# Reading an antibody interface with an ASCH domain protein

The starting design is an antibody Fv that sits against an ASCH domain-containing protein from Hyphomicrobiales, using all three heavy-chain loops and CDR-L3. Every structure here is computed, and every effect reflects a model's rating of the predicted interface rather than a measurement.

Target: MATVDTFFIQPFRTHRKRLVPGQRVLAKTKHHALRDGERLGRTAEGLAVIHVSADDETGEVSALDVLARHGLIPEEFEEQIRAL

Starting design: VH: QVQLVQSGAEVKKPGASVKVSCKASGYTFEGHNIHWVRQAPGQGLEWVGWINPGVGQTFYAQKFRGRVTMTRDTSISTAYMELSRLRSDDTAVYYCAREIGSGYSWSSWLDPWGRGTLVTVSS VL: QAVLTQPPSVSGAPGQRVTISCTGSSSFNLRRKDVHWYQQLPGTAPKLLIYENNKRPSGVPDRFSGSKSGTSASLAITGLQAEDEADYYCQSSSFELQRTVFGGGTQLTVL

Folding the sequences together gives this model.
């Protein structure tokens, strides 16, 4: 039973007058996530950089952090983050 | 209308490779992962992996790592799955499917699916 | 070897109600995870039937419904019809671990 750390970038875009999530991008490390997030964030309507720690056997999340925010972030996304 | 059109059936010998294509239409190809799922005769669905066609990033199920390669050509909205060192137990229908996720939940589902590509591996 | 457990088969007479369960395991817990359902008619590709536990895509009749409680999910079919004879799969995912998992499938027979 070990912890797996996953880093990813969650973009957001406007679709039918709503801000909706775009396609997530995995990053190998925290450093890559922050660097790529900053670069992509300059042209994205919204973007969040996320770190998740989970059990590698069950998938049970032990920690979830938003490492960076760029542009517009939907309130619904923030609520889902807090509920975890 | 959203469609995924797959290449035709293939017959291969053990040890060969196969490359299946999946052409998307009716939506922004780069905006959704494409999953590959296979089904051996009389068996259930088995997840192979996904590709993010926007950046070319892939993730493979452990069973297939080392033998599968997923690629795409964004200019023709087409995803590919190549499986190498084929064995008789790789005989299956291989489906591509578009990932949909809410982004507000940590889950995703598959809609639509291609019609499948039968790959038969026999000597 | 399916990560999610479904009964291998269920049956019912026309007009009756059947349910198909989908449960996790110690290695993939469905608590706090959504479950999705697919119908696979003989000789065809799977088709999305239910998503996010209980939502129906356009074109799926309301006699198909889904529910989720704790570590278990259920697909219910009421007013059973002959054309419902198919295989049914549940699916979930762990985005954090990049895993997509299916149930083993349930063969529904209409008597």
């Amino acid at each position: 039973m070990a912890t797996v750390d996953t880093f990813f970038i969650q973009p957001f875009r406007t679709h039918r007058k709503r801000l909706v999530p775009g396609q997530r991008v995995l990053a190998k490390t925290k450093h890559h996530a922050l660097r790529d997030g900053e670069r992509l964030g300059r042209t994205a309507e919204g973007l969040a950089v996320i770190h998740v720690s989970a059990d590698d056997e069950t998938g049970e999340v032990s920690a979830l952090d938003v490492l960076a925010r760029h542009g517009l972030i939907p309130e619904e996304f923030e609520e889902q983050i807090r509920a975890l | 209308q959203v469609q995924l059109v797959q290449s035709g059936a293939e017959v291969k010998k053990p040890g060969a490779s196969v490359k299946v294509s999946c052409k998307a239409s009716g939506y922004t190809f780069e905006g959704h992962n494409i999953h590959w799922v296979r089904q051996a005769p009389g068996q259930g669905l088995e997840w192979v992996g996904w590709i993010n066609p926007g950046v070319g990033q892939t993730f493979y199920a452990q069973k297939f790592r080392g033998r599968v390669t997923m690629t795409r050509d964004t200019s023709i909205s087409t995803a590919y799955m190549e499986l190498s060192r084929l064995r008789s137990d790789d005989t299956a229908v291989y489906y591509c499917a578009r990932e949909i996720g809410s982004g507000y939940s940590w889950s995703s589902w598959l809609d639509p699916w291609g019609r499948g590509t039968l790959v038969t591996v026999s000597s | 070897q399916a990560v999610l457990t479904q009964p291998p088969s269920v049956s019912g007479a026309p007009g009756q109600r059947v349910t198909i369960s989908c449960t996790g395991s110690s290695s993939f817990n469905l608590r706090r995870k959504d479950v999705h359902w697919y119908q696979q008619l003989p000789g065809t590709a799977p088709k999305l039937l239910i998503y996010e536990n209980n939502k129906r895509p356009s074109g799926v009749p309301d006699r198909f419904s889904g529910s989720k409680s704790g570590t278990s999910a259920s697909l219910a079919i009421t007013g059973l019809q002959a054309e419902d004879e198919a295989d049914y799969y549940c699916q979930s995912s762990s985005f954090e671990l990049q895993r997509t998992v299916f149930g083993g499938g349930t063969q529904l027979t209409v008597l």

Binder residues carry H: (heavy) or L: (light), and target residues have no prefix. Numbering is sequential along each chain.

H:N33 hydrogen-bonds to Q23, while H:N52 and H:Q57 bond to the backbone of R24 and L26, respectively. H:W50, H:F59 and L:Q98 gather around L26. H:Y104 lies against P21 and F77, H:W106 meets a hydrophobic patch including F8, I50 and I81, and L:F95 touches F8 and R24.

Each round is compared with the baseline, the best design so far. Substitutions carry forward only where stated.

## Round 1

Q: What does H:Q57V/L:R99N do?

A: Predicted affinity falls sharply. H:Q57 bonds to the L26 backbone, whereas L:R99 only grazes T58. Valine's side chain cannot make that bond, a plausible cause, but the variant has no reliable pose and neither substitution is isolated.

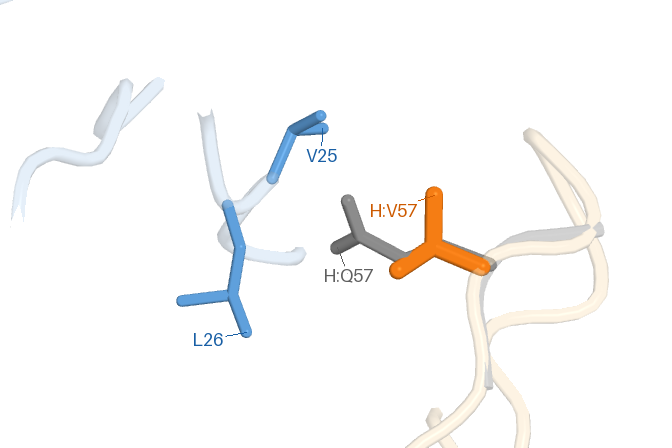
H:Q57V is overlaid on the earlier pose near V25 and L26, with the old side chain gray, the new one orange and target residues blue. Throughout, dashed lines are the polar contacts of just the one model drawn; some don't hold up in repeat predictions, and the text doesn't count them.

## Round 2

Q: How does H:N52D fare?

A: It is predicted to weaken binding. Asparagine bonds to the R24 backbone, and aspartate keeps its shape but lacks its hydrogen-bond donor. That bond may therefore be lost, though the new pose is uncertain.

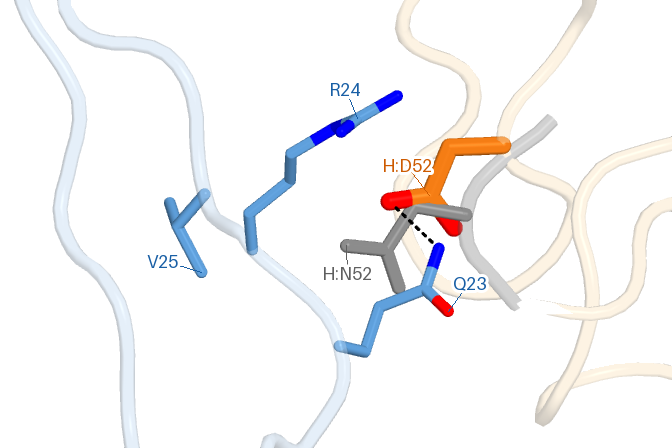
H:N52D is shown with Q23, R24 and V25.

## Round 3

Q: What follows from H:G103E/H:Y104A?

A: The modelled interaction gets weaker. H:G103 makes little contact, but H:Y104 bonds to the L19 backbone and rests against P21, P74, E76 and F77. Removing its ring is a likely cost, although the model cannot confidently place this double variant.

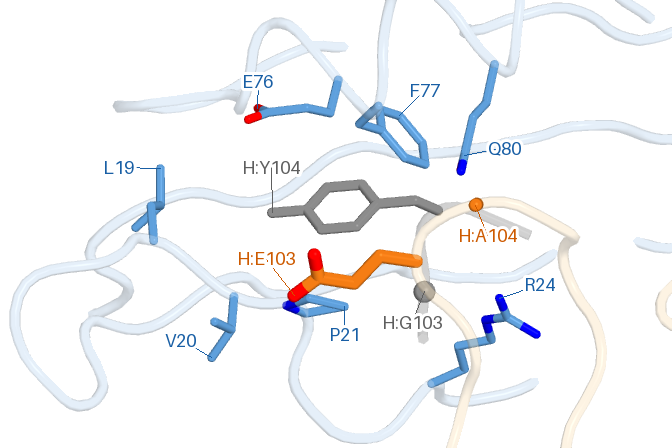
H:G103E/H:Y104A is overlaid on the earlier pose near L19, P21, E76 and F77.

## Round 4

Q: What happens with H:N33Q/L:S26Q?

A: Predicted affinity holds about level. H:Q33 bonds to Q23 through a backbone contact and also to R24, while L:Q26 only brushes E57 and T58. L:E96 adds packing on A54 and G59, with no evident net benefit.

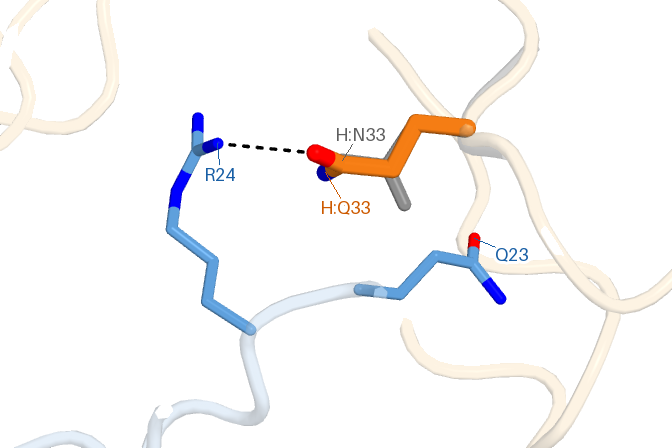
H:N33Q appears beside Q23 and R24.

## Round 5

Q: What is the effect of H:W106L/L:F95W?

A: The modelled interaction is essentially unchanged. H:W106 contacts F8, I50, F77, I81 and L84, whereas leucine finds no stable partner. L:W95 keeps R24 but loses F8. The contacts do not explain why these losses are tolerated.

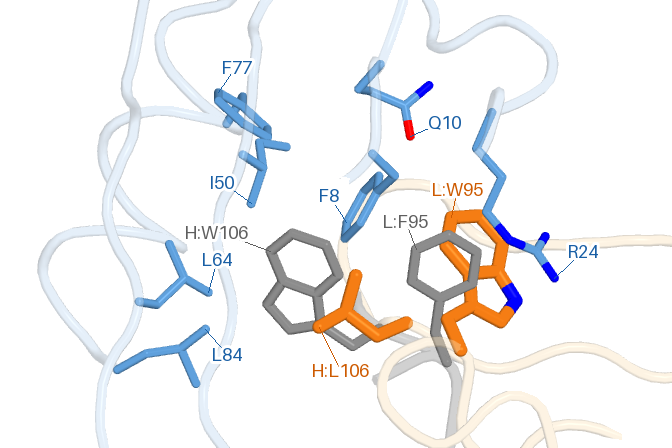
H:W106L/L:F95W is shown among F8, R24, I50, F77 and L84.

## Round 6

Q: How does H:Q57V/H:W106F compare?

A: Predicted affinity falls. Valine removes the amide that bonds to L26, and phenylalanine offers the hydrophobic patch a smaller ring. Either could contribute, and the new contacts cannot be read reliably.

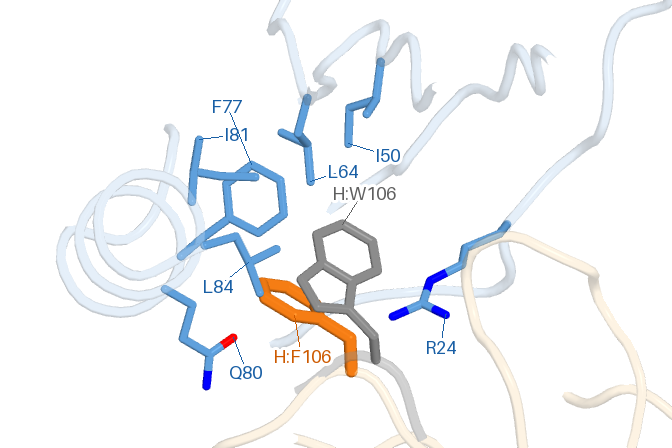
H:W106F is overlaid on the earlier pose near I50, F77, I81 and L84.

## Round 7

Q: What does H:Q57L/L:E96S change?

A: The pair is predicted to weaken binding greatly. Leucine, like valine, cannot replace the bond to L26, and serine may be too short to reach V52 and V61 as L:E96 does. No dependable pose supports either inference.

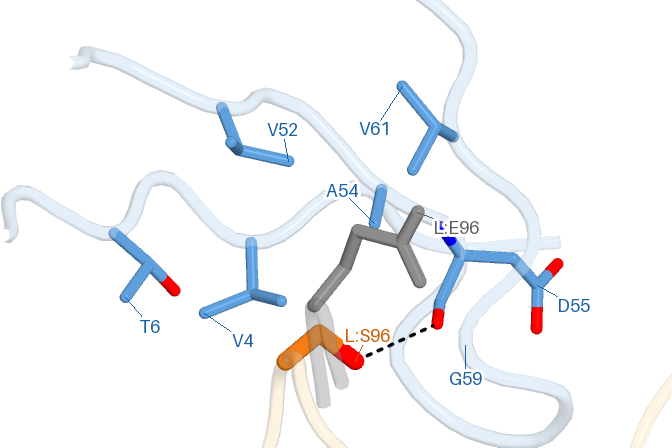
L:E96S is shown with V52, A54, G59 and V61.

## Round 8

Q: What comes of H:Q57W/H:S102W?

A: The modelled interaction gets much weaker. Bulky rings replace both the amide bonded to L26 and a serine that skims P21. Crowding and loss of that bond are possible causes, but the variant's placement is unresolved.

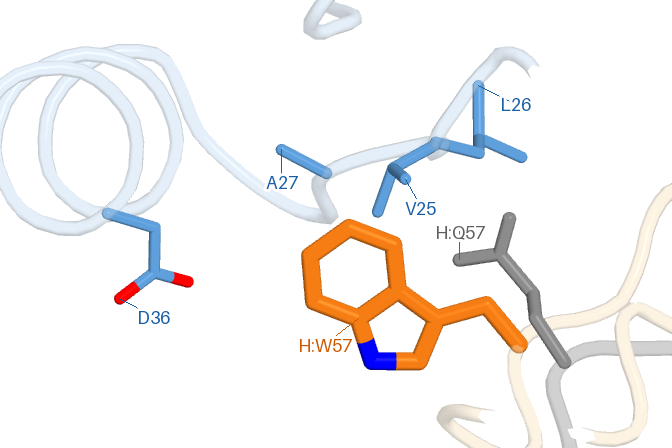
H:Q57W appears with V25, L26, A27 and D36.

## Round 9

Q: How does H:G101I/L:F95W fare?

A: Predicted affinity rises, and this becomes the baseline. H:I101 packs against P21, where glycine has no lasting contact. L:W95 keeps F8 and exchanges R24 for V52, L64 and L84. Both plausibly bury more nonpolar surface, so neither takes sole credit.

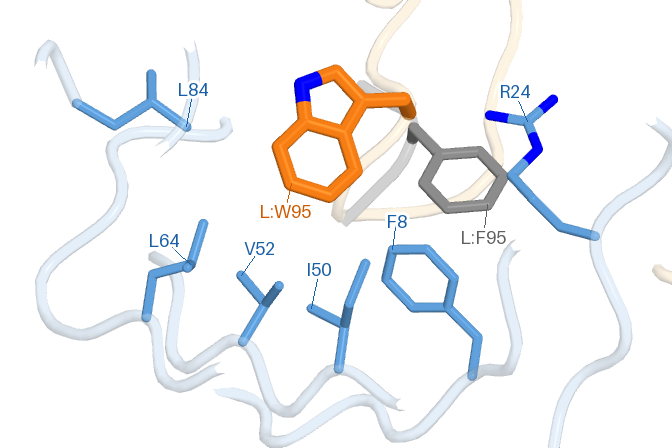
L:F95W is shown among F8, R24, V52, L64 and L84.

## Round 10

Q: What does L:L97T do?

A: It is predicted to strengthen binding greatly and joins the baseline. Leucine presses on D56 and G59, while threonine only brushes V52, A54, G59 and V61. The smaller side chain may let others settle in: L:R99 now bonds to the D56 backbone, H:Q62 meets D56, and L:S27 meets T58.

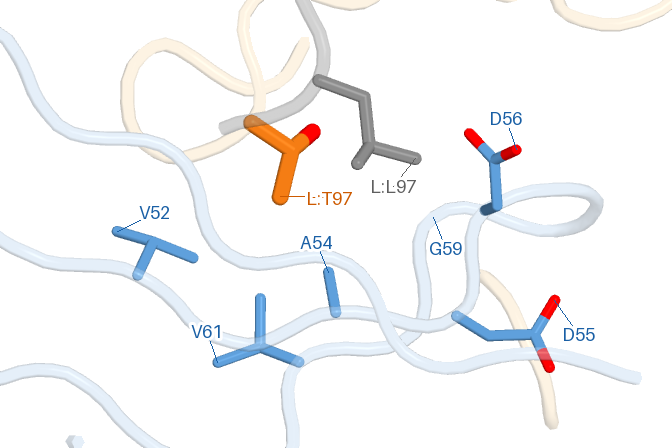
L:L97T appears with V52, A54, D56, G59 and V61.

## Round 11

Q: What happens with H:S105L/L:R32M?

A: Predicted affinity drops. The backbone bond between H:S105 and Q80 disappears, as does that between H:G103 and R18. Methionine keeps arginine's contact with A83 but lacks its charge. Which change matters is unclear.

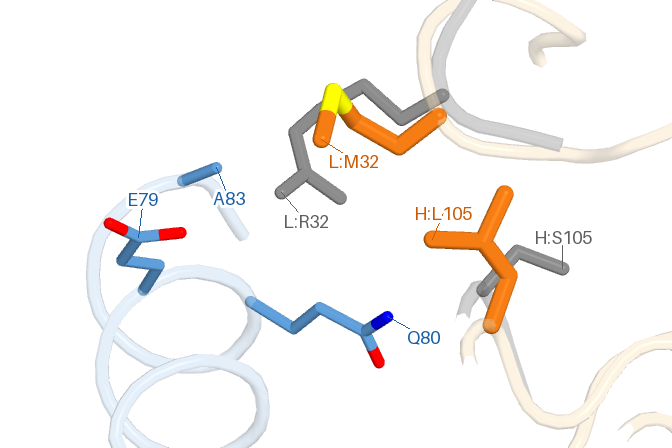
H:S105L/L:R32M is shown with E79, Q80 and A83.

## Round 12

Q: How does H:G31D compare?

A: Predicted binding stays about the same. Glycine and aspartate both scarcely reach Q23, suggesting that this position contributes little.

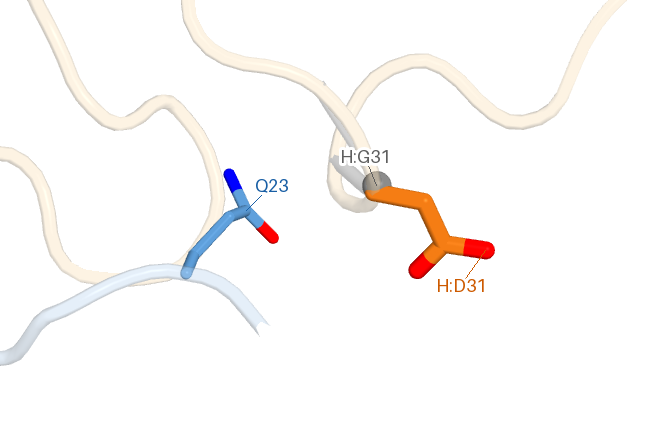
H:G31D appears near Q23.

## Round 13

Q: What follows from L:R32N/L:E96I?

A: The modelled interaction weakens. L:I96 keeps L64 and adds V52 and L84, but the shorter L:N32 nearly loses A83. L:W95 also leaves I50, and H:S105 loses its bond to Q80. Losses elsewhere may outweigh the added hydrophobic packing.

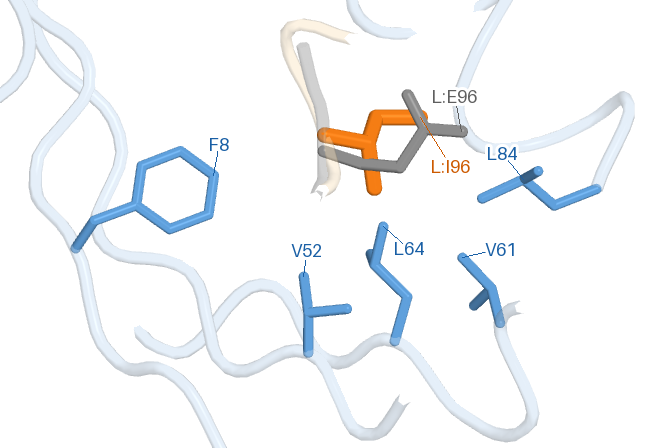
L:E96I is shown among F8, V52, V61, L64 and L84.

## Round 14

Q: What is the effect of H:S105G?

A: Predicted affinity hardly moves. Glycine gives up the Q80 bond and just grazes P21, and H:G103 loses its bond to R18. New contacts, including a hydrogen bond from L:W95 to Q10, may compensate. Those lost bonds alone therefore seem unlikely to explain round 11.

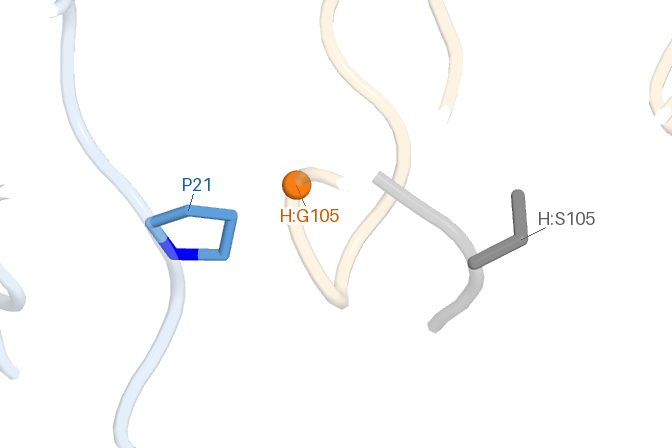
H:S105G appears near P21, with the old binder overlaid on the new pose.

## Round 15

Q: What does H:N52Q/L:R32F change?

A: It is predicted to weaken binding. H:Q52 still bonds to Q23 but loses the R24 backbone, while L:F32 retains A83. Together with round 2, this suggests that the backbone bond needs both asparagine's length and its amide, although losing arginine may also count.

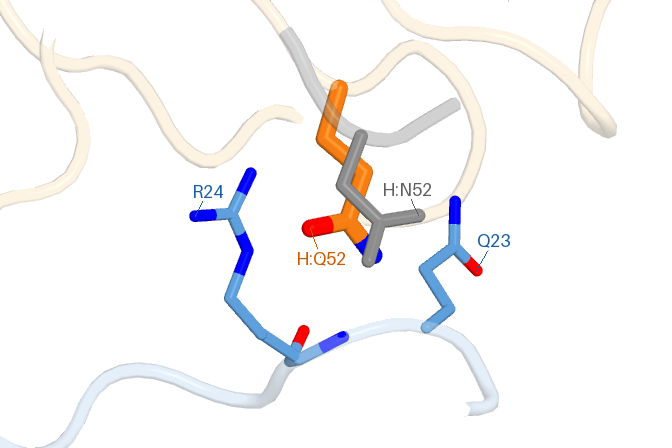
H:N52Q is shown with Q23 and R24.

## Round 16

Q: What comes of L:S26T?

A: The modelled interaction is about as strong as before. Either residue makes only glancing contact with E60, so the extra methyl group probably has little to pack against.

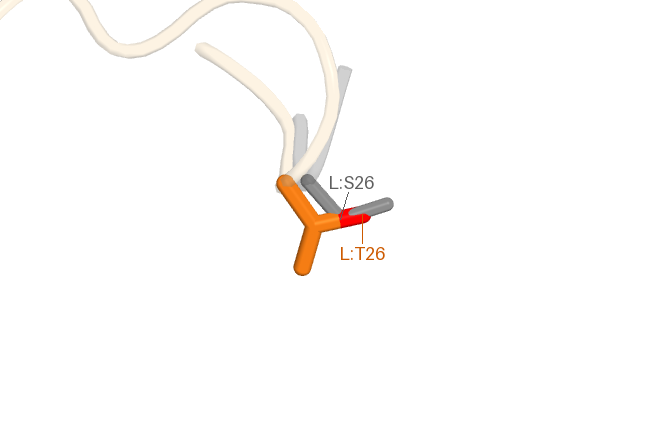
L:S26T is shown with no target residue close enough to draw.

## Round 17

Q: How does H:G103E/H:W106L fare?

A: Predicted affinity rises sharply, and both substitutions are kept. H:E103 retains the backbone bond with R18, adds a hydrogen bond to H15 and lies against V20. H:L106 keeps P21 and F77, trading F12 and P74 for Q10, while H:E99 loses its salt bridge with R24.

Glutamate's reach and leucine's compact shape may both help. Each appears without a gain in round 3 or 5, so the accompanying residues seem to matter.

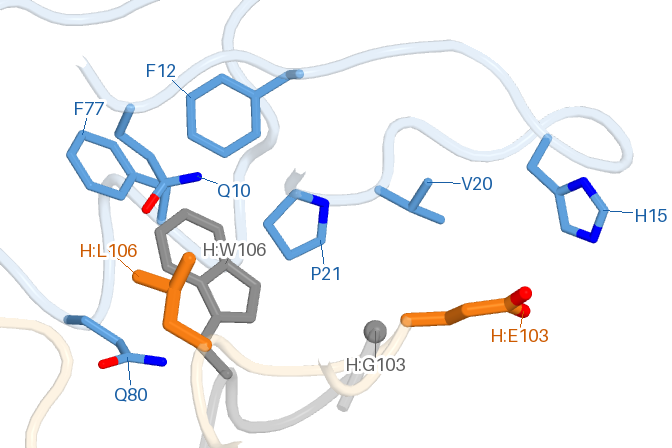
H:G103E/H:W106L appears with Q10, H15, V20, P21 and F77.

## The resulting design

The best design overall carries H:G101I/H:G103E/H:W106L/L:F95W/L:L97T. Its predicted affinity is far above that of the start, and its interface is modelled with confidence.

Final design: VH: QVQLVQSGAEVKKPGASVKVSCKASGYTFEGHNIHWVRQAPGQGLEWVGWINPGVGQTFYAQKFRGRVTMTRDTSISTAYMELSRLRSDDTAVYYCAREIISEYSLSSWLDPWGRGTLVTVSS VL: QAVLTQPPSVSGAPGQRVTISCTGSSSFNLRRKDVHWYQQLPGTAPKLLIYENNKRPSGVPDRFSGSKSGTSASLAITGLQAEDEADYYCQSSSWETQRTVFGGGTQLTVL

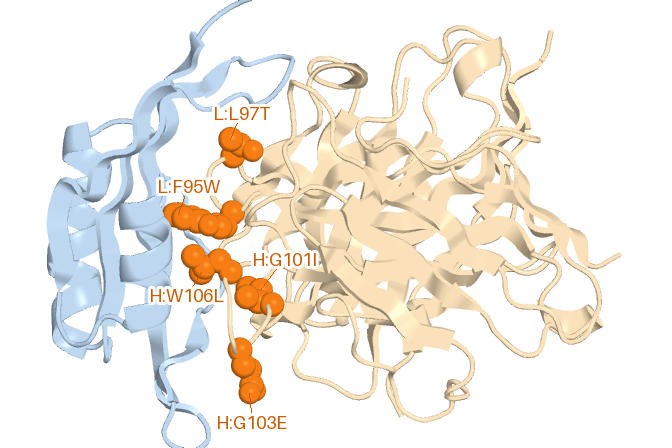
The whole final complex shows the target in pale blue, the binder in pale orange and side chains that differ from the start as orange spheres.

## What this target wants from a binder

Along Q23 to L26, the predictions favor amides: asparagine at H:52 and glutamine at H:57 bond to the target's backbone, while H:33 accepts either. Nonpolar surfaces appear to suit isoleucine at H:101 against P21, leucine at H:106 against P21 and F77, and tryptophan at L:95 against F8, I50, L64, F77 and I81. Glutamate at H:103 reaches H15, beside tyrosine at H:104 on R18. Most of this evidence comes from paired substitutions.

The clearest single preference is threonine over leucine at L:97. Nearby, arginine at L:99 forms a salt bridge with D56 in the final model.

The predictions argue against charging or lengthening H:N52 and against hydrophobic replacements for H:Q57. They also counsel caution in trimming H:Y104 or replacing L:R32 or L:E96, though these, like H:Q57, are never varied alone. Above all, they favor adding packing while preserving the hydrogen bonds to the backbone of R24 and L26.